# Reshaping an antibody interface against a BlaI/MecI/CopY family regulator

The target was a BlaI/MecI/CopY family transcriptional regulator from Planctomycetia. The site on it combined an arginine- and lysine-rich strand surface with neighboring loops and helices, and the binder was an antibody Fv. All structures and binding effects described here were computed rather than measured, so they remain predictions, however plausible.

Target sequence: MPENLPTDRELQILAVLWECGESTVREVYEQLRGQGEALAQNTVQAFLRLMTEKQLVKYRQRGRAFVYRAAKPQKRTRSELVSSLVQRAFDGAVDALVQSAFDAKTPSEEELQRLEELLRQHRPAKRKTGTRKQDGR

Starting heavy and light chains: VH: QITLKESGPTLVKPTQTLTLTCTFSGFSLSSTSLGVSWIRQPPGKALEWLASIDYEDFKDYNPSLKSRLTVTKDTSKNQVVLTMTNMDPVDTATYYCARSDNIYLDYWGQGTLVTVSS VL: DIQMTQSPSSLSTSVGDRVTITCRASQDVRNDVAWYQQKPGKAPKLLIYDAEYLQSGVASRFSGSGSGTDFTFTISSLQPEDVATYFCQQAYSTPRTFGQGTKLEIK

Here is the predicted structure of the unmutated complex.
């Protein structure tokens, strides 16, 4: 099934919400403008309304204004984006994704060391099997 | 690094006004979408939310106590002040201040016990 | 006011056991629910927000689920340091309200 994944513009808006917390349309607009984006405030409002329908953001009323927040933490959204990319473009092969990332940008020695630690952390734990055996099947 | 601390009297007589100050560090109410809330807990009972104030000076009060509560801030001092009028022995509780990040209370002060008795 | 009713009010179980605490809201609160841990003599600590997401720095054995009116908090494998009282809280409407608490002990 297709996922409700953020587009590039929606991801920019989510980045504001992850950084700043609950924000009004005006606050999101001002943050994007400070980053050099030329979106009108009513365009930002339209994005936030659509993103609510896509369950990418939530809102509540605070005084006379609505405030928005990201519906999911950044880490969860990153995992969903990567999972979609792995399945759609790499046939579920994580090593193919990593190879493509290395082809696009040569990792530093520091990045390689961190990747080696991540690989160790993701190896299956060894089972204690020395005193227990089952035959058959 | 983020801390909050409540200060004020620990003993108050019935009918008096309680004034509590929350002094915090590691964040500011001047430039973020953060807030500070006041919460109390009577001995052995559930937490009760009292009031909040945010970076834009938006204030929100527990409706059952609104006539007795005032919350204000001094952003330059990193302080939030709660005033509660007409104290009664049933108001005996530990009073906390806590940071609001989004709508939840992510960092709390240690709390101060306020006893209301003659 | 929206009432939050927790069950059970207390629970005694063994290290390593799975612990489940439920919270029922008197009306729909979407997923605007948090879970807090309060150790004796200490302030509450936020563990779970928006019903299911783990606060930064909180151990992965804690989890939450639910939406609407029924919410569940789980400790997958109880540890000695988890002895505390646990509270749910709705943040959907004013006043924000807390459950009465569940006291968790190790037998």
């Amino acid at each position: 099934m297709p996922e409700n994944l953020p587009t590039d513009r929606e991801l920019q808006i989510l980045a504001v919400l992850w950084e700043c917390g609950e924000s009004t349309v005006r606050e999101v607009y001002e943050q994007l403008r400070g980053q050099g984006e030329a979106l009108a405030q009513n365009t930002v409002q339209a994005f936030l309304r659509l993103m609510t329908e896509k369950q990418l953001v939530k809102y509540r009323q605070r005084g006379r204004a609505f405030v928005y927040r990201a519906a999911k933490p950044q880490k969860r959204t990153r995992s969903e984006l990567v999972s979609s990319l792995v399945q759609r473009a790499f046939d579920g092969a994580v090593d193919a994704l990593v190879q493509s990332a290395f082809d696009a940008k040569t990792p530093s020695e520091e990045e390689l060391q961190r990747l080696e630690e991540l690989l160790r952390q993701h190896r299956p734990a060894k089972r204690k099997t020395g005193t227990r055996k089952q035959d058959g099947r | 690094q983020i801390t909050l601390k409540e200060s004020g009297p620990t003993l108050v007589k019935p009918t008096q006004t309680l004034t509590l100050t929350c002094t915090f560090s590691g964040f500011s109410l001047s430039s973020t979408s953060l807030g500070v809330s006041w919460i109390r807990q009577p001995p052995g009972k559930a937490l009760e939310w009292l009031a909040s104030i945010d970076y834009e000076d938006f204030k929100d009060y527990n409706p059952s106590l609104k006539s007795r509560l005032t919350v204000t801030k001094d952003t330059s001092k990193n302080q939030v002040v709660l005033t509660m009028t007409n104290m009664d022995p049933v108001d005996t509780a530990t009073y906390y201040c806590a940071r609001s990040d989004n709508i939840y209370l992510d960092y709390w002060g240690q709390g101060t016990l306020v006893t209301v008795s003659s | 006011d929206i009432q939050m009713t927790q069950s059970p009010s207390s629970l005694s179980t063994s290290v390593g056991d799975r612990v489940t605490i439920t919270c029922r809201a008197s009306q729909d609160v979407r997923n605007d629910v948090a879970w807090y841990q309060q150790k004796p003599g200490k302030a509450p600590k936020l563990l779970i927000y928006d019903a299911e997401y783990l606060q930064s720095g909180v151990a992965s054995r804690f989890s939450g689920s639910g939406s609407g009116t029924d919410f569940t908090f789980t400790i997958s494998s109880l540890q000695p340091e988890d002895v505390a009282t646990y509270f749910c809280q709705q943040a959907y409407s004013t006043p924000r309200t807390f459950g009465q608490g569940t006291k968790l002990e190790i037998k």

Numbering is sequential along each chain. Binder residues are marked heavy or light, and all others belong to the target.

At the start, light D32 and D50 formed salt bridges with target K58 and R69, light E52 with target R76, and heavy D54 and E56 with target R62. Heavy S33 and N102 hydrogen-bonded to the target backbone at C20 and E22, respectively. Each round mutated the best design so far, called the parent, and was judged against it.

Round 1. The prediction for heavy N102Y was that binding went sharply down. In the parent, this CDR-H3 asparagine hydrogen-bonded to the backbone of target E22 and lay against E22 and R69. The variant could not be placed reliably, so its contacts were unknown, but a bulky ring probably could not reproduce the short amide's bond. The parent was kept.

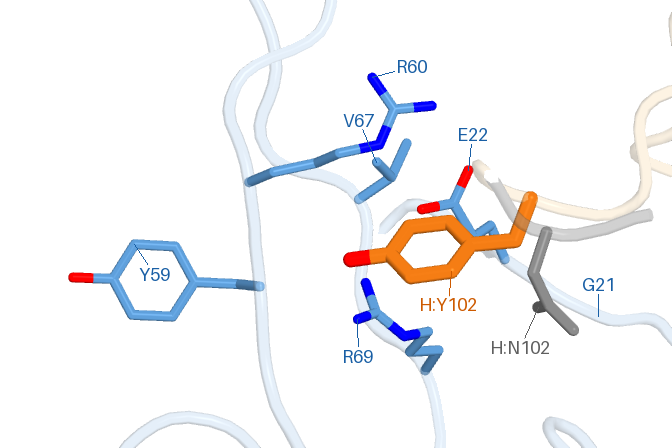
Heavy N102Y overlaid on the parent's pose near target E22, R60 and R69, with the old side chain gray, the new one orange and target residues blue. These views use one predicted model apiece and draw its polar contacts as dashes; the description keeps to bonds found in a majority of the models.

Round 2. After heavy N102D and light N31D/Y53F, the binder was predicted to hold the target far more loosely than the parent did. Heavy N102 had bonded to the target backbone, light N31 had bonded to target K58, and light Y53 had rested against target K72, P73 and R76. No dependable pose emerged. Aspartate lacks asparagine's side-chain hydrogen-bond donor, which may have mattered, but the three effects could not be separated. None of the mutations was retained.

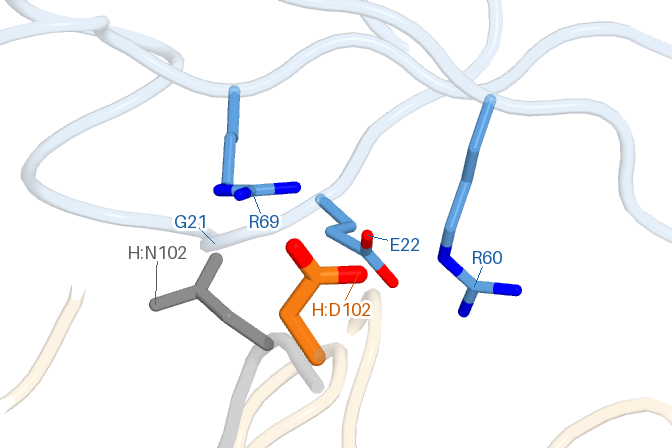
Heavy N102D overlaid on the parent's pose beside target G21, E22, R60 and R69.

Round 3. Heavy S33T/D54E with light D32N left the Fv a much weaker predicted binder. Heavy S33 had bonded to the backbone of target C20, heavy D54 had paired with target R62, and light D32 with target K58 and R69. The new contacts were uncertain. Although each mutation looked conservative, an added methyl, a longer acid or a lost charge could each have upset a close polar fit. The parent stayed.

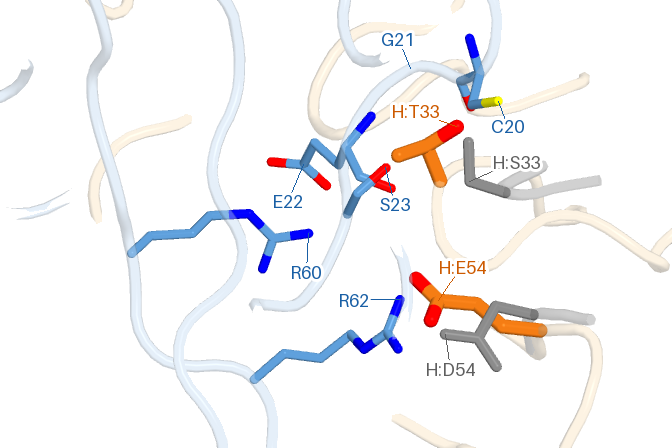
Heavy S33T/D54E overlaid on the parent's pose, with target C20 to S23, R60 and R62.

Round 4. In terms of predicted binding, heavy N102H with light R30V/D50M made the binder far inferior to the parent. Light R30 had bonded to the backbone of target Y59 while sitting near the like charges of K58 and R69. Any relief from removing that arginine was perhaps outweighed by losing the light D50 salt bridges or disturbing heavy N102, though there was no trustworthy pose to confirm this. The set was discarded.

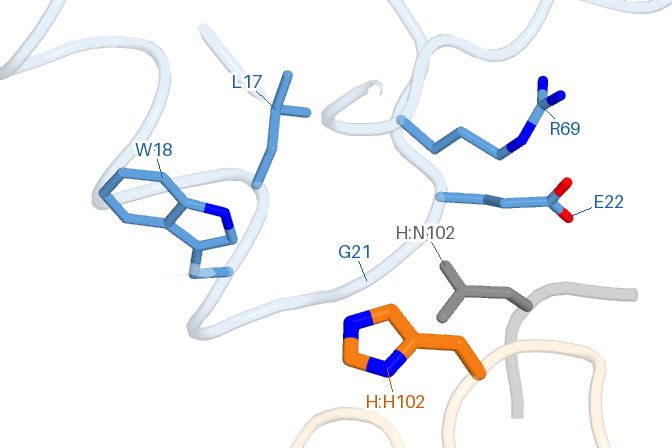
Heavy N102H with target W18, G21, E22 and R69.

Round 5. With heavy I103Q, predicted binding improved. The isoleucine had lain against target R60 and R69, whereas glutamine stayed against R60 and added a hydrogen bond to it. The pose shifted, and heavy N102 no longer packed against target E22. An amide can accept a hydrogen bond from arginine, which plausibly repaid the lost packing. This variant became the parent.

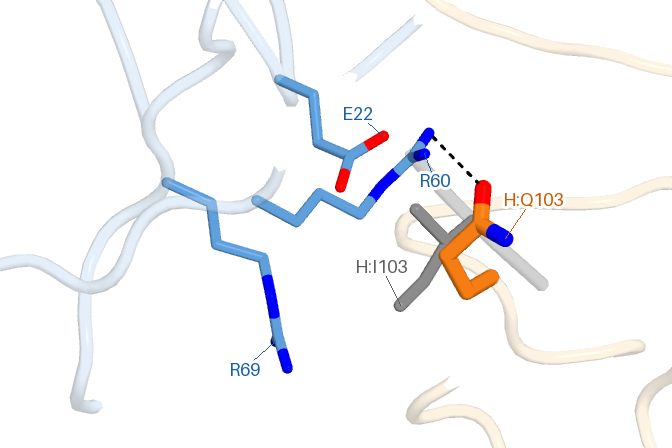
Heavy I103Q with target E22, R60 and R69.

Round 6. Heavy T32Y/S33Y was introduced, and the computed outcome was a steep decline in binding. Heavy T32 had only grazed target C20 and R137, but heavy S33 had nestled against target G21 and E22, bonding to the backbone of C20 and E22. The variant found no convincing pose. Two large rings probably crowded this close approach of CDR-H1, and the parent was retained.

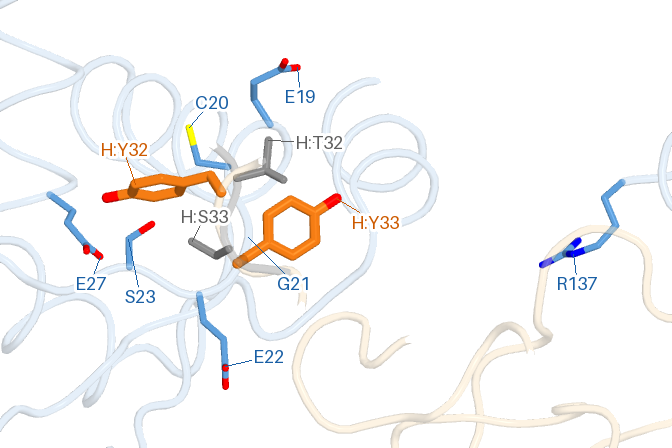
Heavy T32Y/S33Y with target E19 to S23, E27 and R137.

Round 7. For heavy F58M with light Y49N/D50I, the call was that predicted binding fell a long way. Heavy F58 had covered target R62 and G63, light Y49 in the framework had brushed target P73, and light D50 had bridged to target K58 and R69. The replacements could not be located with confidence. Losing the acid, either ring or some combination could have been responsible, and all three mutations were dropped.

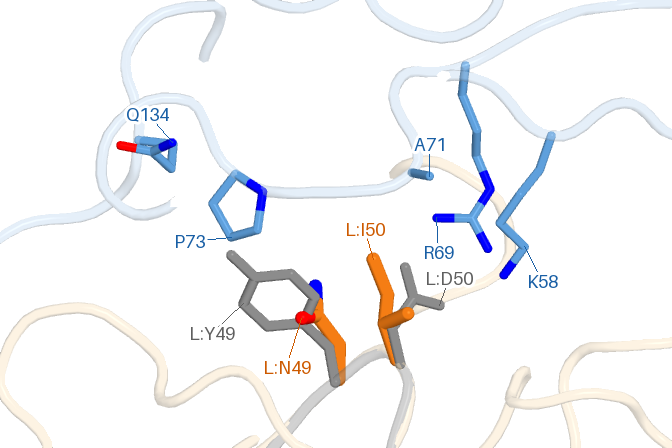
Light Y49N/D50I overlaid on the parent's pose near target K58, R69 and P73.

Round 8. After heavy Y104D, the binder's modelled grip was much looser than the parent's. The tyrosine had made only glancing contact with target R69, and the variant had no reliable pose, so the contacts did not explain the loss. The ring may have supported the shape of CDR-H3. The parent stood.

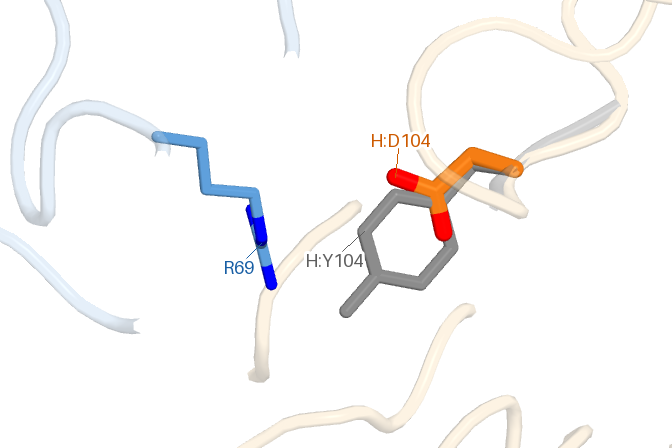
Heavy Y104D overlaid on the parent's pose beside target R69.

Round 9. Heavy R99E left a binder expected to be far weaker. The arginine had scarcely reached target R137, and the glutamate's contacts could not be established. An acid might have seemed a better neighbor for that positive charge, so the cause possibly lay within the antibody, at the base of CDR-H3. The mutation was not kept.

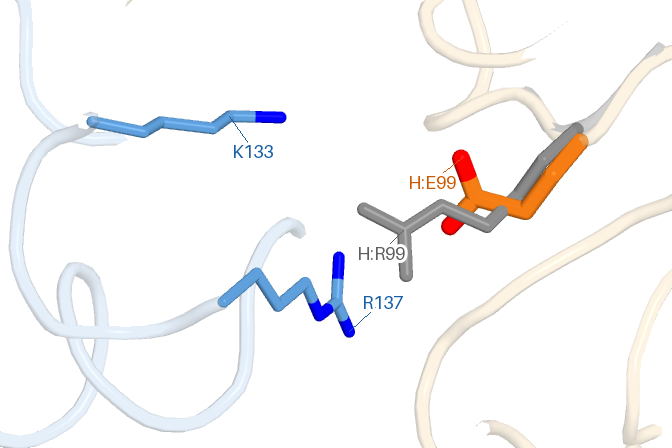
Heavy R99E overlaid on the parent's pose near target K133 and R137.

Round 10. As a binder of this target, the heavy F58V/Y104H variant was predicted to be greatly inferior to the parent. Heavy F58 had lain across target R62 and G63, while heavy Y104 had skimmed target R69. No clear pose was obtained. Valine offers less packing surface than phenylalanine, but round 8 suggested that replacing the tyrosine could also have been costly. The parent was unchanged.

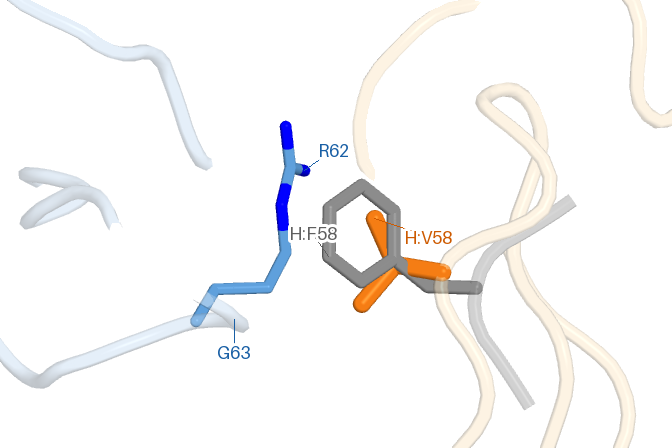
Heavy F58V with target R62 and G63.

Round 11. With heavy R99F/N102P and light Y49F, modelled binding suffered badly. Heavy R99 and light Y49 had been marginal contacts, whereas heavy N102 had bonded to the backbone of target E22 and leaned on R69. Proline lacks the amide and constrains the loop, making it a reasonable suspect, but with several mutations and an unresolved pose the cause stayed open. None was carried forward.

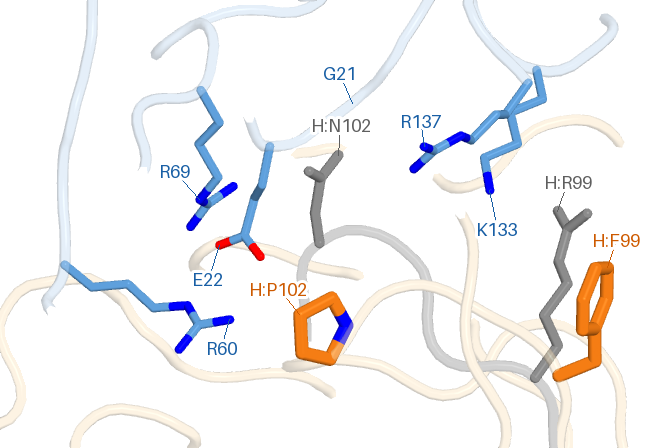
Heavy R99F/N102P overlaid on the parent's pose near target E22, R69 and R137.

Round 12. The binder received heavy E56D/D101W, and the predicted outcome was an improvement. The shorter acid at heavy 56 kept the salt bridge to target R62 and remained near the like charge of E27. Heavy D101 had packed and paired with target R137, while the tryptophan found no consistent partner. The pose shifted, and the backbone of heavy N102 gained a hydrogen bond to target R69. That resettling may have helped, although neither mutation could be credited alone. Both passed into the new parent.

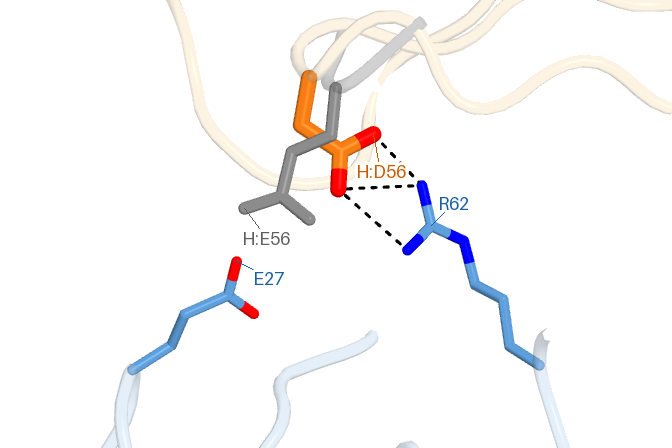
Heavy E56D with target E27 and R62.

Round 13. The prediction for heavy S33G/Q103I with light R30D was that binding went up. Light D30 formed a salt bridge with target K58, replacing an arginine that had bonded to the Y59 backbone but faced like charges. Heavy G33 gave up serine's bond to target C20 and only brushed the target. Heavy I103 traded glutamine's hydrogen bond for renewed packing against both target R60 and R69. Elsewhere, heavy T32 settled against target S23 and heavy W101 against target C20 and G21, while heavy N102 lost its bond to target R69 and light D50 its bridge to target K58. Better charge matching and closer packing around the glycine were both plausible causes. Given round 5, the return to isoleucine need not have helped. The variant became the parent.

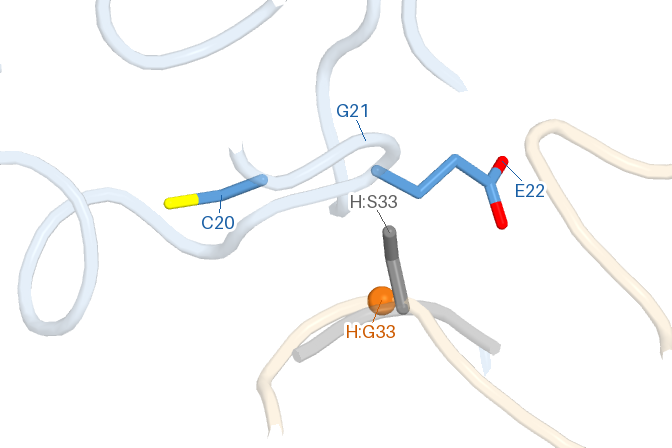
Heavy S33G with target C20, G21 and E22.

Round 14. After light D50W, the binder was computed to hold on far more loosely than the parent. The aspartate's salt bridge with target R69 gave way to tryptophan packing against K72 and P73. Light Y53 gained a hydrogen bond to target R76 but lost its packing on K72, as did heavy W101 on target C20 and heavy I103 on target R60. The added bulk apparently could not make up for the lost charge pair and disturbed packing. The parent was kept.

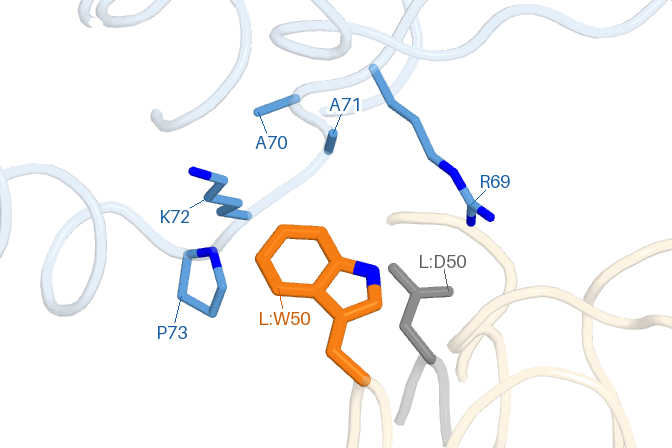
Light D50W with target R69, K72 and P73.

The best design overall came from round 13 and was predicted to bind far better than the start. It carried heavy S33G/E56D/D101W and light R30D, with heavy 103 back at its starting isoleucine, and its interface was modelled with confidence.

Final heavy and light chains: VH: QITLKESGPTLVKPTQTLTLTCTFSGFSLSSTGLGVSWIRQPPGKALEWLASIDYDDFKDYNPSLKSRLTVTKDTSKNQVVLTMTNMDPVDTATYYCARSWNIYLDYWGQGTLVTVSS VL: DIQMTQSPSSLSTSVGDRVTITCRASQDVDNDVAWYQQKPGKAPKLLIYDAEYLQSGVASRFSGSGSGTDFTFTISSLQPEDVATYFCQQAYSTPRTFGQGTKLEIK

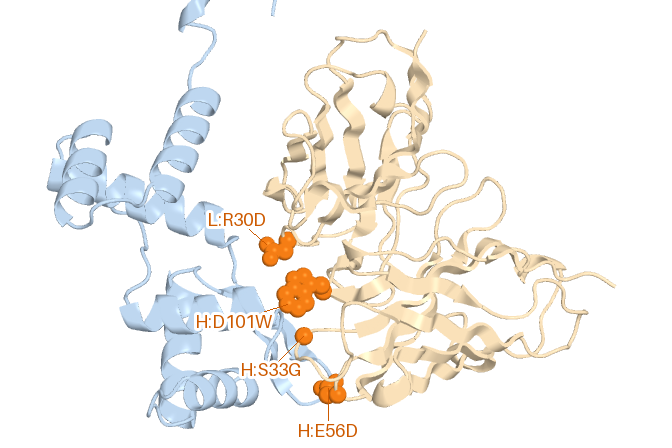
The whole final complex, with the target pale blue, the binder pale orange and side chains that differ from the start as orange spheres.

Taken together, the predictions favored acids facing the target's basic surface: light D30, D32 and D50 around target K58 and R69, light E52 at target R76, and heavy D54 and D56 at target R62. Light N31 added a hydrogen bond to target K58. Every variant with a hydrophobic residue at light 50 fared much worse, although only tryptophan was tested alone.

Along target E19 to S23, the favored arrangement had asparagine at heavy 102 bonding to the backbone, a small residue at heavy 33, and packing from heavy T32 and W101. Heavy 103 accommodated isoleucine or glutamine against target R60, with glutamine ahead in the only isolated comparison. Aromatic rings completed the interface: heavy Y55 on target E27, heavy F58 on target R62 and G63, and light Y53 on target K72, P73 and R76. The predictions argued against replacing heavy N102, crowding CDR-H1 with large rings or removing the light-chain acids at target R69. They also favored keeping heavy R99 and Y104, where single mutations to acids were very costly even though both residues hardly touched the target.